# Refining a minibinder against ribosomal protein bL17

The target is bacterial large ribosomal subunit protein bL17: MRNRKLGRTADHRKALLRNMATSVIQYGQIETTEMKAKEVSAVVDSLVTLAKRGDLHARRQAAAYVRNIEVDENGTTALQKLFNEIGPEYADRTGGYTRVVKTRIRRGDAAPMAIVEFVK

The starting binder has 90 residues: GEEEDAEEFLRYLERKYGGTEAGREVVEVIEELWRIFKEKGLATLESLALVIELVREMFAGFPEERRVMEEIVEDFEAYEEEVERRRAAQ

Co-folded model of the target and the binder:
Amino acid sequence: MRNRKLGRTADHRKALLRNMATSVIQYGQIETTEMKAKEVSAVVDSLVTLAKRGDLHARRQAAAYVRNIEVDENGTTALQKLFNEIGPEYADRTGGYTRVVKTRIRRGDAAPMAIVEFVK
Amino acid sequence: GEEEDAEEFLRYLERKYGGTEAGREVVEVIEELWRIFKEKGLATLESLALVIELVREMFAGFPEERRVMEEIVEDFEAYEEEVERRRAAQ
Repeated sequence: MRNRKLGRTADHRKALLRNMATSVIQYGQIETTEMKAKEVSAVVDSLVTLAKRGDLHARRQAAAYVRNIEVDENGTTALQKLFNEIGPEYADRTGGYTRVVKTRIRRGDAAPMAIVEFVK
Repeated sequence: GEEEDAEEFLRYLERKYGGTEAGREVVEVIEELWRIFKEKGLATLESLALVIELVREMFAGFPEERRVMEEIVEDFEAYEEEVERRRAAQ
């Protein structure tokens, strides 16, 4: 593979998005800048789409992406929560599983902030 | 604009990689994620680059699809250079 500047930037952004997407699965929402919130929302919607399929192929695809962390005291992992709880919860919805809600302007750099959260 | 450029590249991927099961599966996932990104207002070449990288990660454990993804990354980098050349020639 060629070493390109864009590829290195994409690796860093990819890691950030993975961490944020895992946090949305874990906590149900996160706050970040509006542009990052849109990206995280797209990633989480993609993961829910996989979870709704529910098969082994989809689970392996999601496992390559979702951080291997425990999300409760029972030892449930983020991947297990995604496939066993979240996917079934949205079985009857055809898309738009998360939404971006604008919140505030961050004082230091005037960044527009937003929350990414699951749609009830 | 950039959405048209991104969709031109996706049509190229369909033509180049659509003749094998591994290629079809990879391209279908890229197209599905691209549609989700478009719905969120992220219809740029930069966003398509991110989609391609996400799909590469999703297929990291699938040897044939991984090889296809490595070729697609190279094709996309070449396409980005071509788009830059077109702008510079105007």

The site is mostly helical, with the target's V43, L47, L50 and Y65 among charged residues such as K14, R18, D45 and R60. The complexes are computer models, so every structure and binding outcome is predicted rather than measured. Each mutant is built from and compared with the template, the best design so far, and only improvements are carried forward.

## 1. K40->E

Binder K40, in helix 2, forms a salt bridge with target D45 and hydrogen bonds with S41 and the T98 backbone. Put simply, K40->E is predicted to make binding far weaker. The binder has no reliable placement, plausibly because glutamate repels target D45.

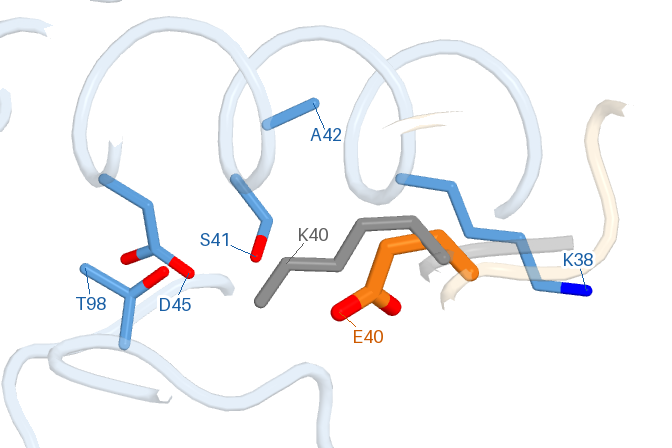
K40->E, with the old side chain gray, the new one orange, and target K38, S41, A42, D45 and T98 blue. Each close-up shows one of several predicted models, with close polar atoms joined by dashes; the text counts only contacts that most of the models share.

## 2. E70->N

Binder E70, in helix 4, makes no lasting target contact. If E70->N goes ahead, the mutant is expected to roughly match the template. Asparagine also stays unengaged, which probably explains the tolerance, although binder E53 and M58 gain some packing.

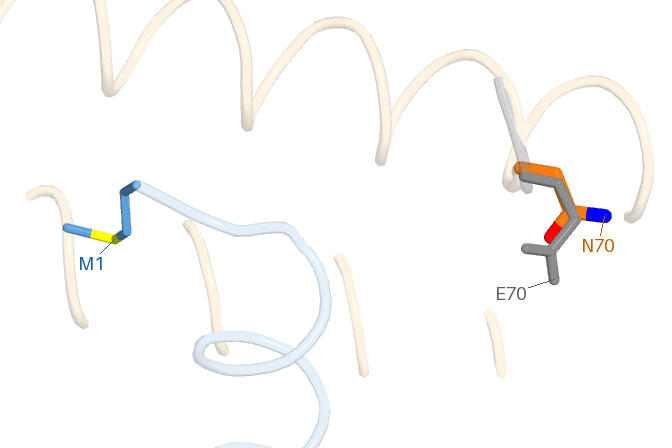
E70->N with target M1.

## 3. L54->N

Binder L54, in helix 3, rests against target Y65. Modelling suggests that L54->N may render the binder far less potent. No dependable pose emerges, and a polar amide probably suits this hydrophobic patch poorly.

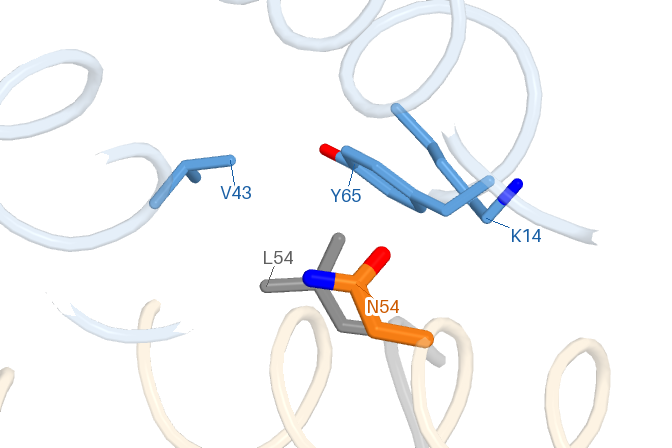
L54->N with target K14, V43 and Y65.

## 4. M58->D

Binder M58, in helix 3, grazes target L50, Q61 and A64. The predicted effect of M58->D on target engagement is a large reduction. The pose becomes uncertain, perhaps because burying a charge against this largely nonpolar surface is costly.

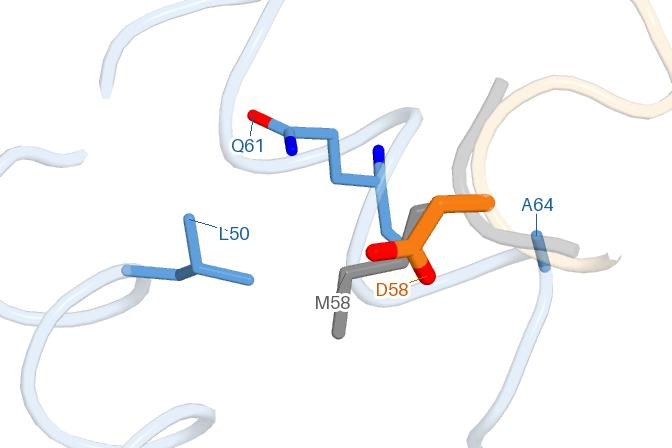
M58->D with target L50, Q61 and A64.

## 5. I36->T and F59->Y

Binder I36, in helix 2, lies against target A42, D45 and S46, while binder F59, in helix 3, brushes target H57 and Q61. Predicted affinity after I36->T and F59->Y stands below the template's. The binder finds no clear placement. Both substitutions add polarity, but this mutant cannot separate their effects.

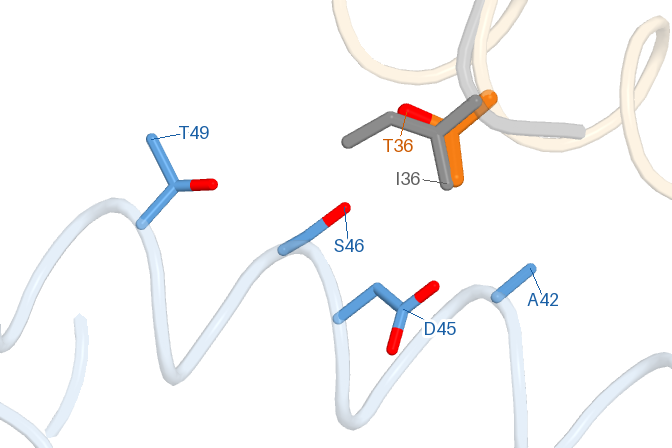
I36->T with target A42, D45, S46 and T49.

## 6. K40->R

Besides making its polar bonds, binder K40 presses against target S41 and A42. In short, K40->R is predicted to loosen binding greatly. No trustworthy pose remains, although the charge is preserved. Arginine's broad guanidinium group may not fit where lysine's compact tip does.

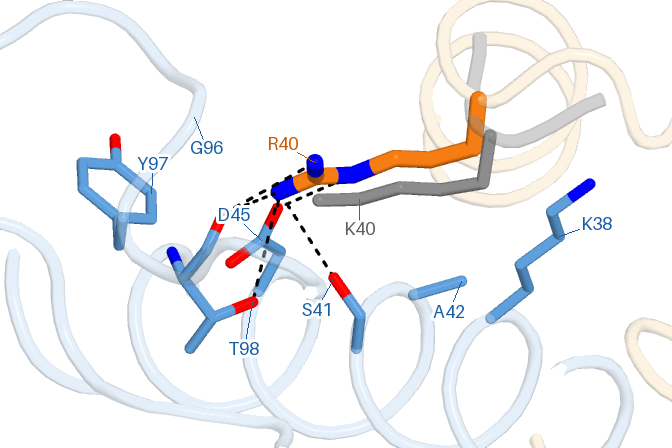
K40->R with target residues including S41, D45, G96 and T98.

## 7. M58->F

Binder M58 only skims target L50, Q61 and A64. If M58->F goes ahead, the template is expected to be outperformed. The ring nestles against target L47, L50, Q61 and Y65, apparently filling hydrophobic space well enough to outweigh a lost salt bridge between binder E57 and target K14. This mutant becomes the template.

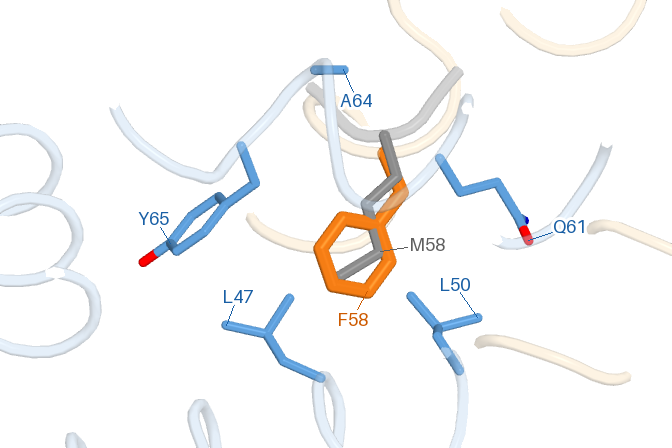
M58->F with target L47, L50, Q61, A64 and Y65.

## 8. K40->F

In the new template, binder K40 still bonds with target S41, D45 and T98. According to the model, K40->F may render the binder less potent. Its placement is unresolved, likely because phenylalanine supplies neither the salt bridge nor the hydrogen bonds.

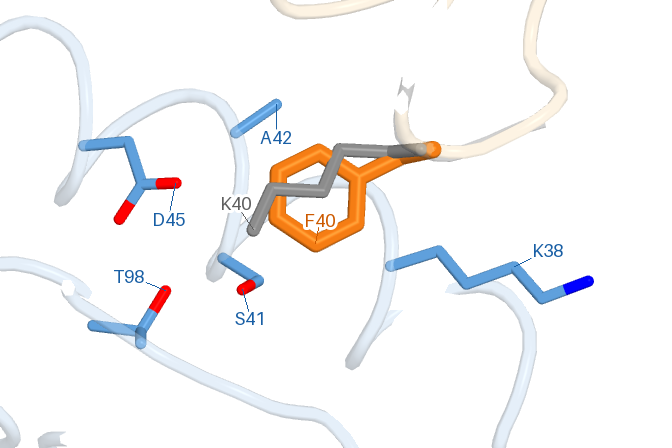
K40->F with target K38, S41, A42, D45 and T98.

## 9. L50->F

Binder L50, in helix 3, contacts target R13, L17 and E39. The computed effect of L50->F on target engagement is about neutral. The ring keeps target L17 and trades the others for V43, which binder L54 stops touching. These changes may cancel out, and the template keeps leucine.

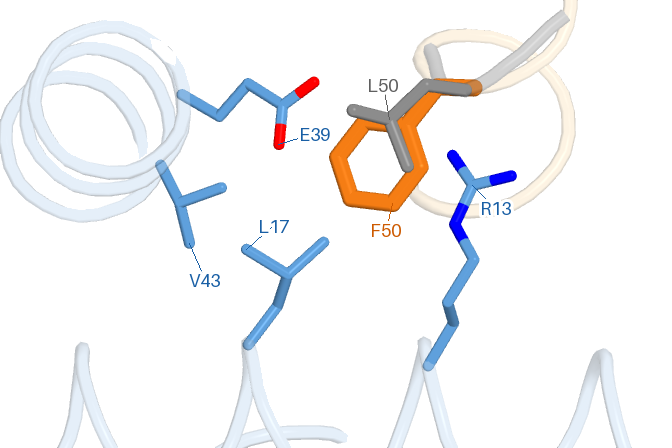
Binder L50->F with target R13, L17, E39 and V43.

## 10. L54->F

Binder L54 now sits against target V43 and Y65. Modelled affinity after L54->F falls below the template's. Phenylalanine reaches both partners, but the pose shifts: binder F58 loses target L47 and Y65, and binder L50 loses target E39. The ring seems too bulky here.

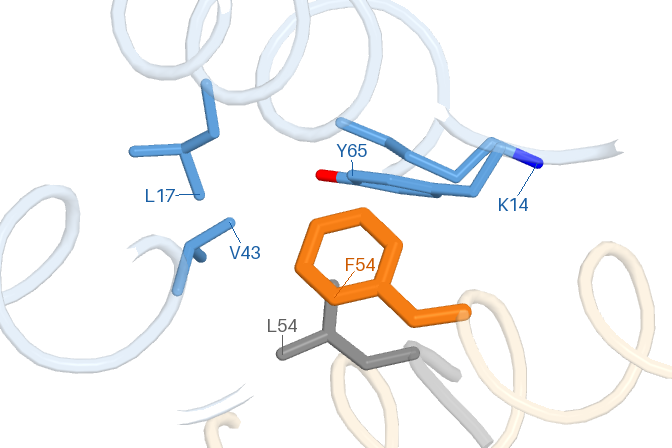
L54->F with target K14, L17, V43 and Y65.

## 11. E32->W

Binder E32, in helix 2, lightly touches target T49. Put simply, E32->W is predicted to make the binder stick far less tightly. No convincing pose results. That faint contact cannot explain the loss, though tryptophan's bulk may obstruct docking.

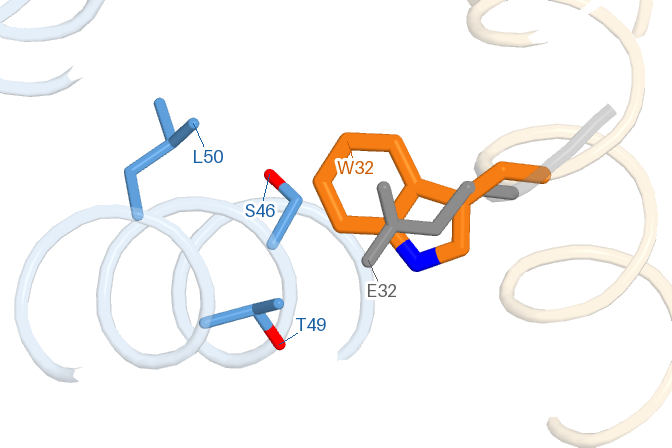
E32->W with target S46, T49 and L50.

## 12. E25->S and G61->N

Binder E25, in helix 2, hydrogen-bonds to target H57, while binder G61, in a loop, has no stable partner. If E25->S and G61->N go ahead, the template is expected to be far outperformed. Serine gives up the H57 bond, and binder N61 gains a backbone hydrogen bond with target R60. An unfavorable approach of binder R56 to target K14 disappears, as does packing between binder L54 and target V43. Better loop anchoring may help, but neither substitution can be credited alone. Both enter the template.

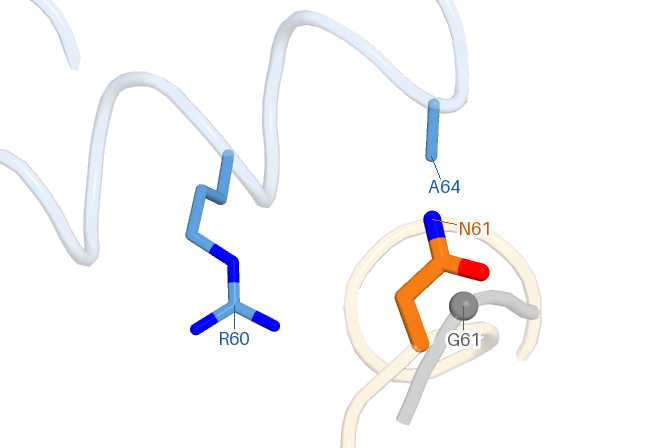
G61->N with target R60 and A64.

## 13. F62->S

Binder F62, in the same loop, leans on target H57, R60 and Q61. In short, F62->S is predicted to weaken binding sharply. Serine holds none of these contacts, and the pose shifts, gaining some interactions and losing others. The ring probably helps set the binder's position.

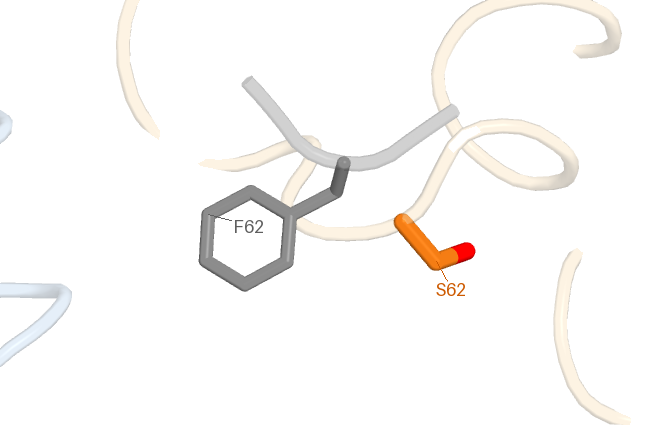
F62->S, with the old binder overlaid on the new pose.

## 14. E77->K

Binder E77, in helix 4, grazes target M1, R2 and L6. The predicted effect of E77->K on target engagement is a steep drop. Lysine finds no consistent partner, and binder E57 loses target Y65. Repulsion from the target's basic N-terminus is a possible cause.

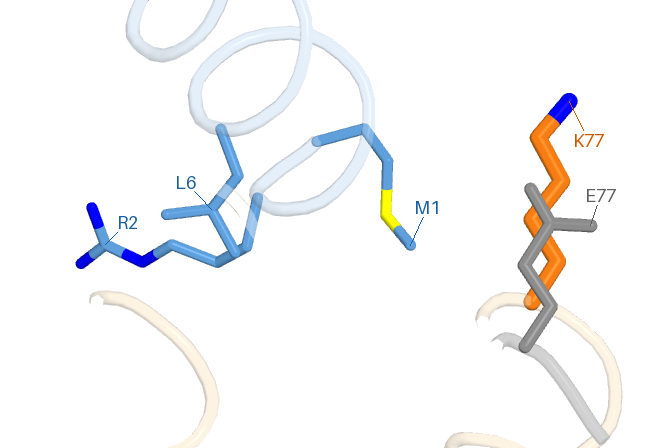
E77->K with target M1, R2 and L6.

## 15. F59->L

Binder F59 makes only glancing contact with target H57 and Q61. Computed affinity after F59->L stands far below the template's. Yet leucine settles against target Q61, and binder L54 regains target V43. The contacts do not explain the loss; the ring may support the binder's own fold.

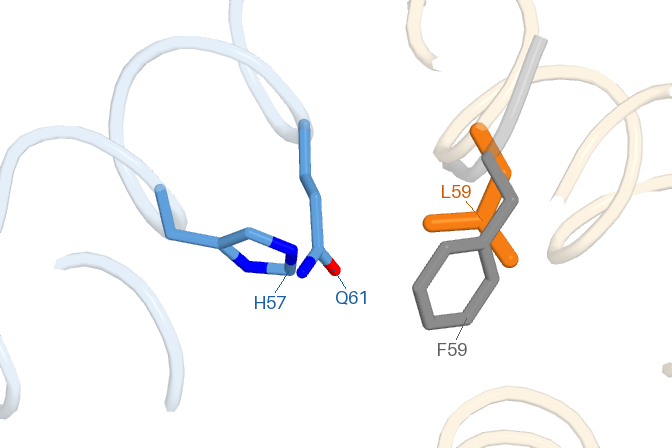
F59->L with target H57 and Q61.

## 16. V29->T

Binder V29, in helix 2, has no persistent target contact. Put simply, V29->T is predicted to tighten binding. Threonine has no partner either, though binder L54 recovers its contact with target V43. The benefit is presumably indirect, perhaps through helix packing. This mutant becomes the template.

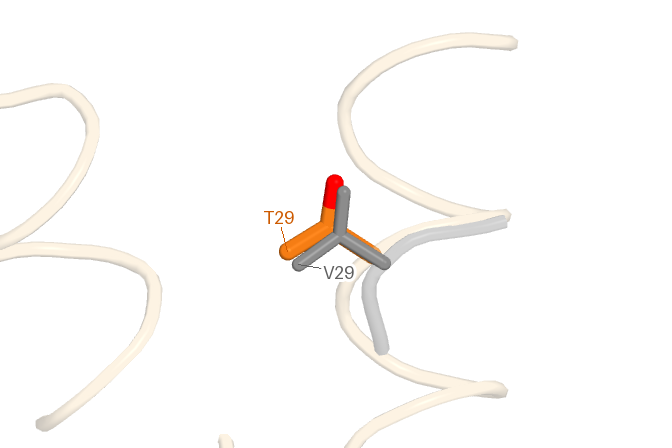
V29->T, with no target residue near enough to draw.

## 17. I36->G and F37->M

In helix 2, binder I36 covers target A42, D45 and S46, and binder F37 also meets A42. If I36->G and F37->M go ahead, the template is expected to remain much the better binder. Methionine keeps target A42, glycine scarcely reaches it, and binder K40 loses its bond to target T98. Glycine may leave a gap and loosen the helix, though its effect is not isolated.

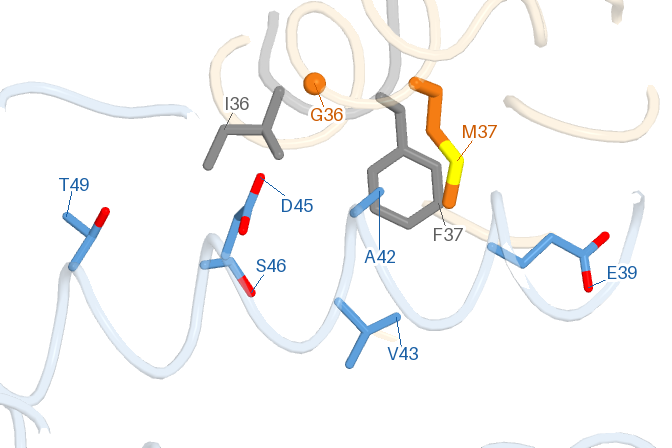
I36->G and F37->M with target residues including A42, D45 and S46.

## 18. F59->Y and E84->A

Binder F59 brushes target H57 and Q61, while binder E84, in helix 4, has no regular partner. Modelling suggests that F59->Y and E84->A may leave the binder about equally potent. Contacts are unchanged, and neither substitution is kept. Tyrosine appears tolerated, which points tentatively to I36->T as the liability in mutant 5.

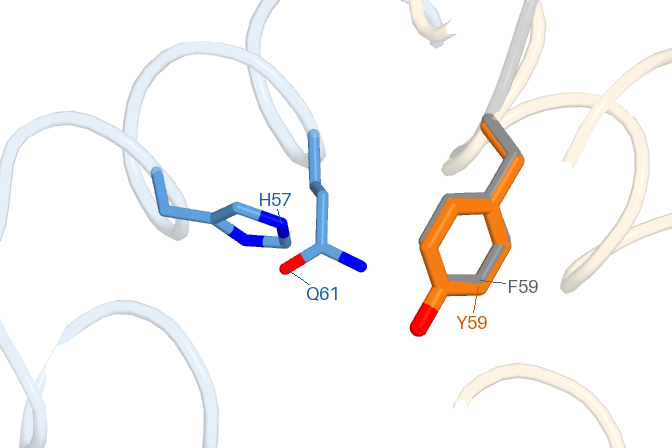
F59->Y with target H57 and Q61.

## The resulting design

The best design combines E25->S, V29->T, M58->F and G61->N. It has a confidently modelled interface and is predicted to bind far better than the starting binder.

Its sequence is: GEEEDAEEFLRYLERKYGGTEAGRSVVETIEELWRIFKEKGLATLESLALVIELVREFFANFPEERRVMEEIVEDFEAYEEEVERRRAAQ

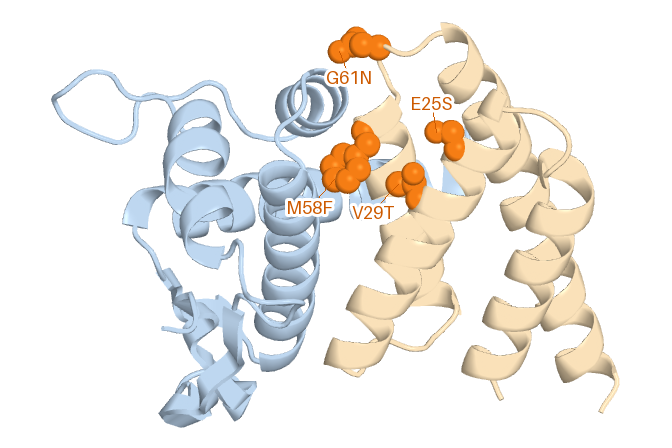
The final complex, with the target pale blue, the binder pale orange and the substituted side chains as orange spheres.

## What this target wants

In binder helix 2, the predictions favor lysine at position 40, bonding with target S41, D45 and T98; glutamate, phenylalanine and even arginine fare worse. Hydrophobic I36 and F37 on the binder seem worth keeping over target A42, although both are tested only in paired substitutions.

In helix 3, they favor hydrophobic side chains of matched size: leucine at 54 against target V43 and Y65, and phenylalanine at 58 against target L47, L50, Q61 and Y65. The following loop does best with F62 against target H57, R60 and Q61. Binder N61 is favored together with S25. Positions with little direct contact matter too, with threonine preferred at 29 and an aromatic ring at 59.

The predictions argue against putting asparagine at binder position 54, aspartate at 58 or lysine at 77, adding bulky rings at 32 or 54, and removing the rings at 59 or 62.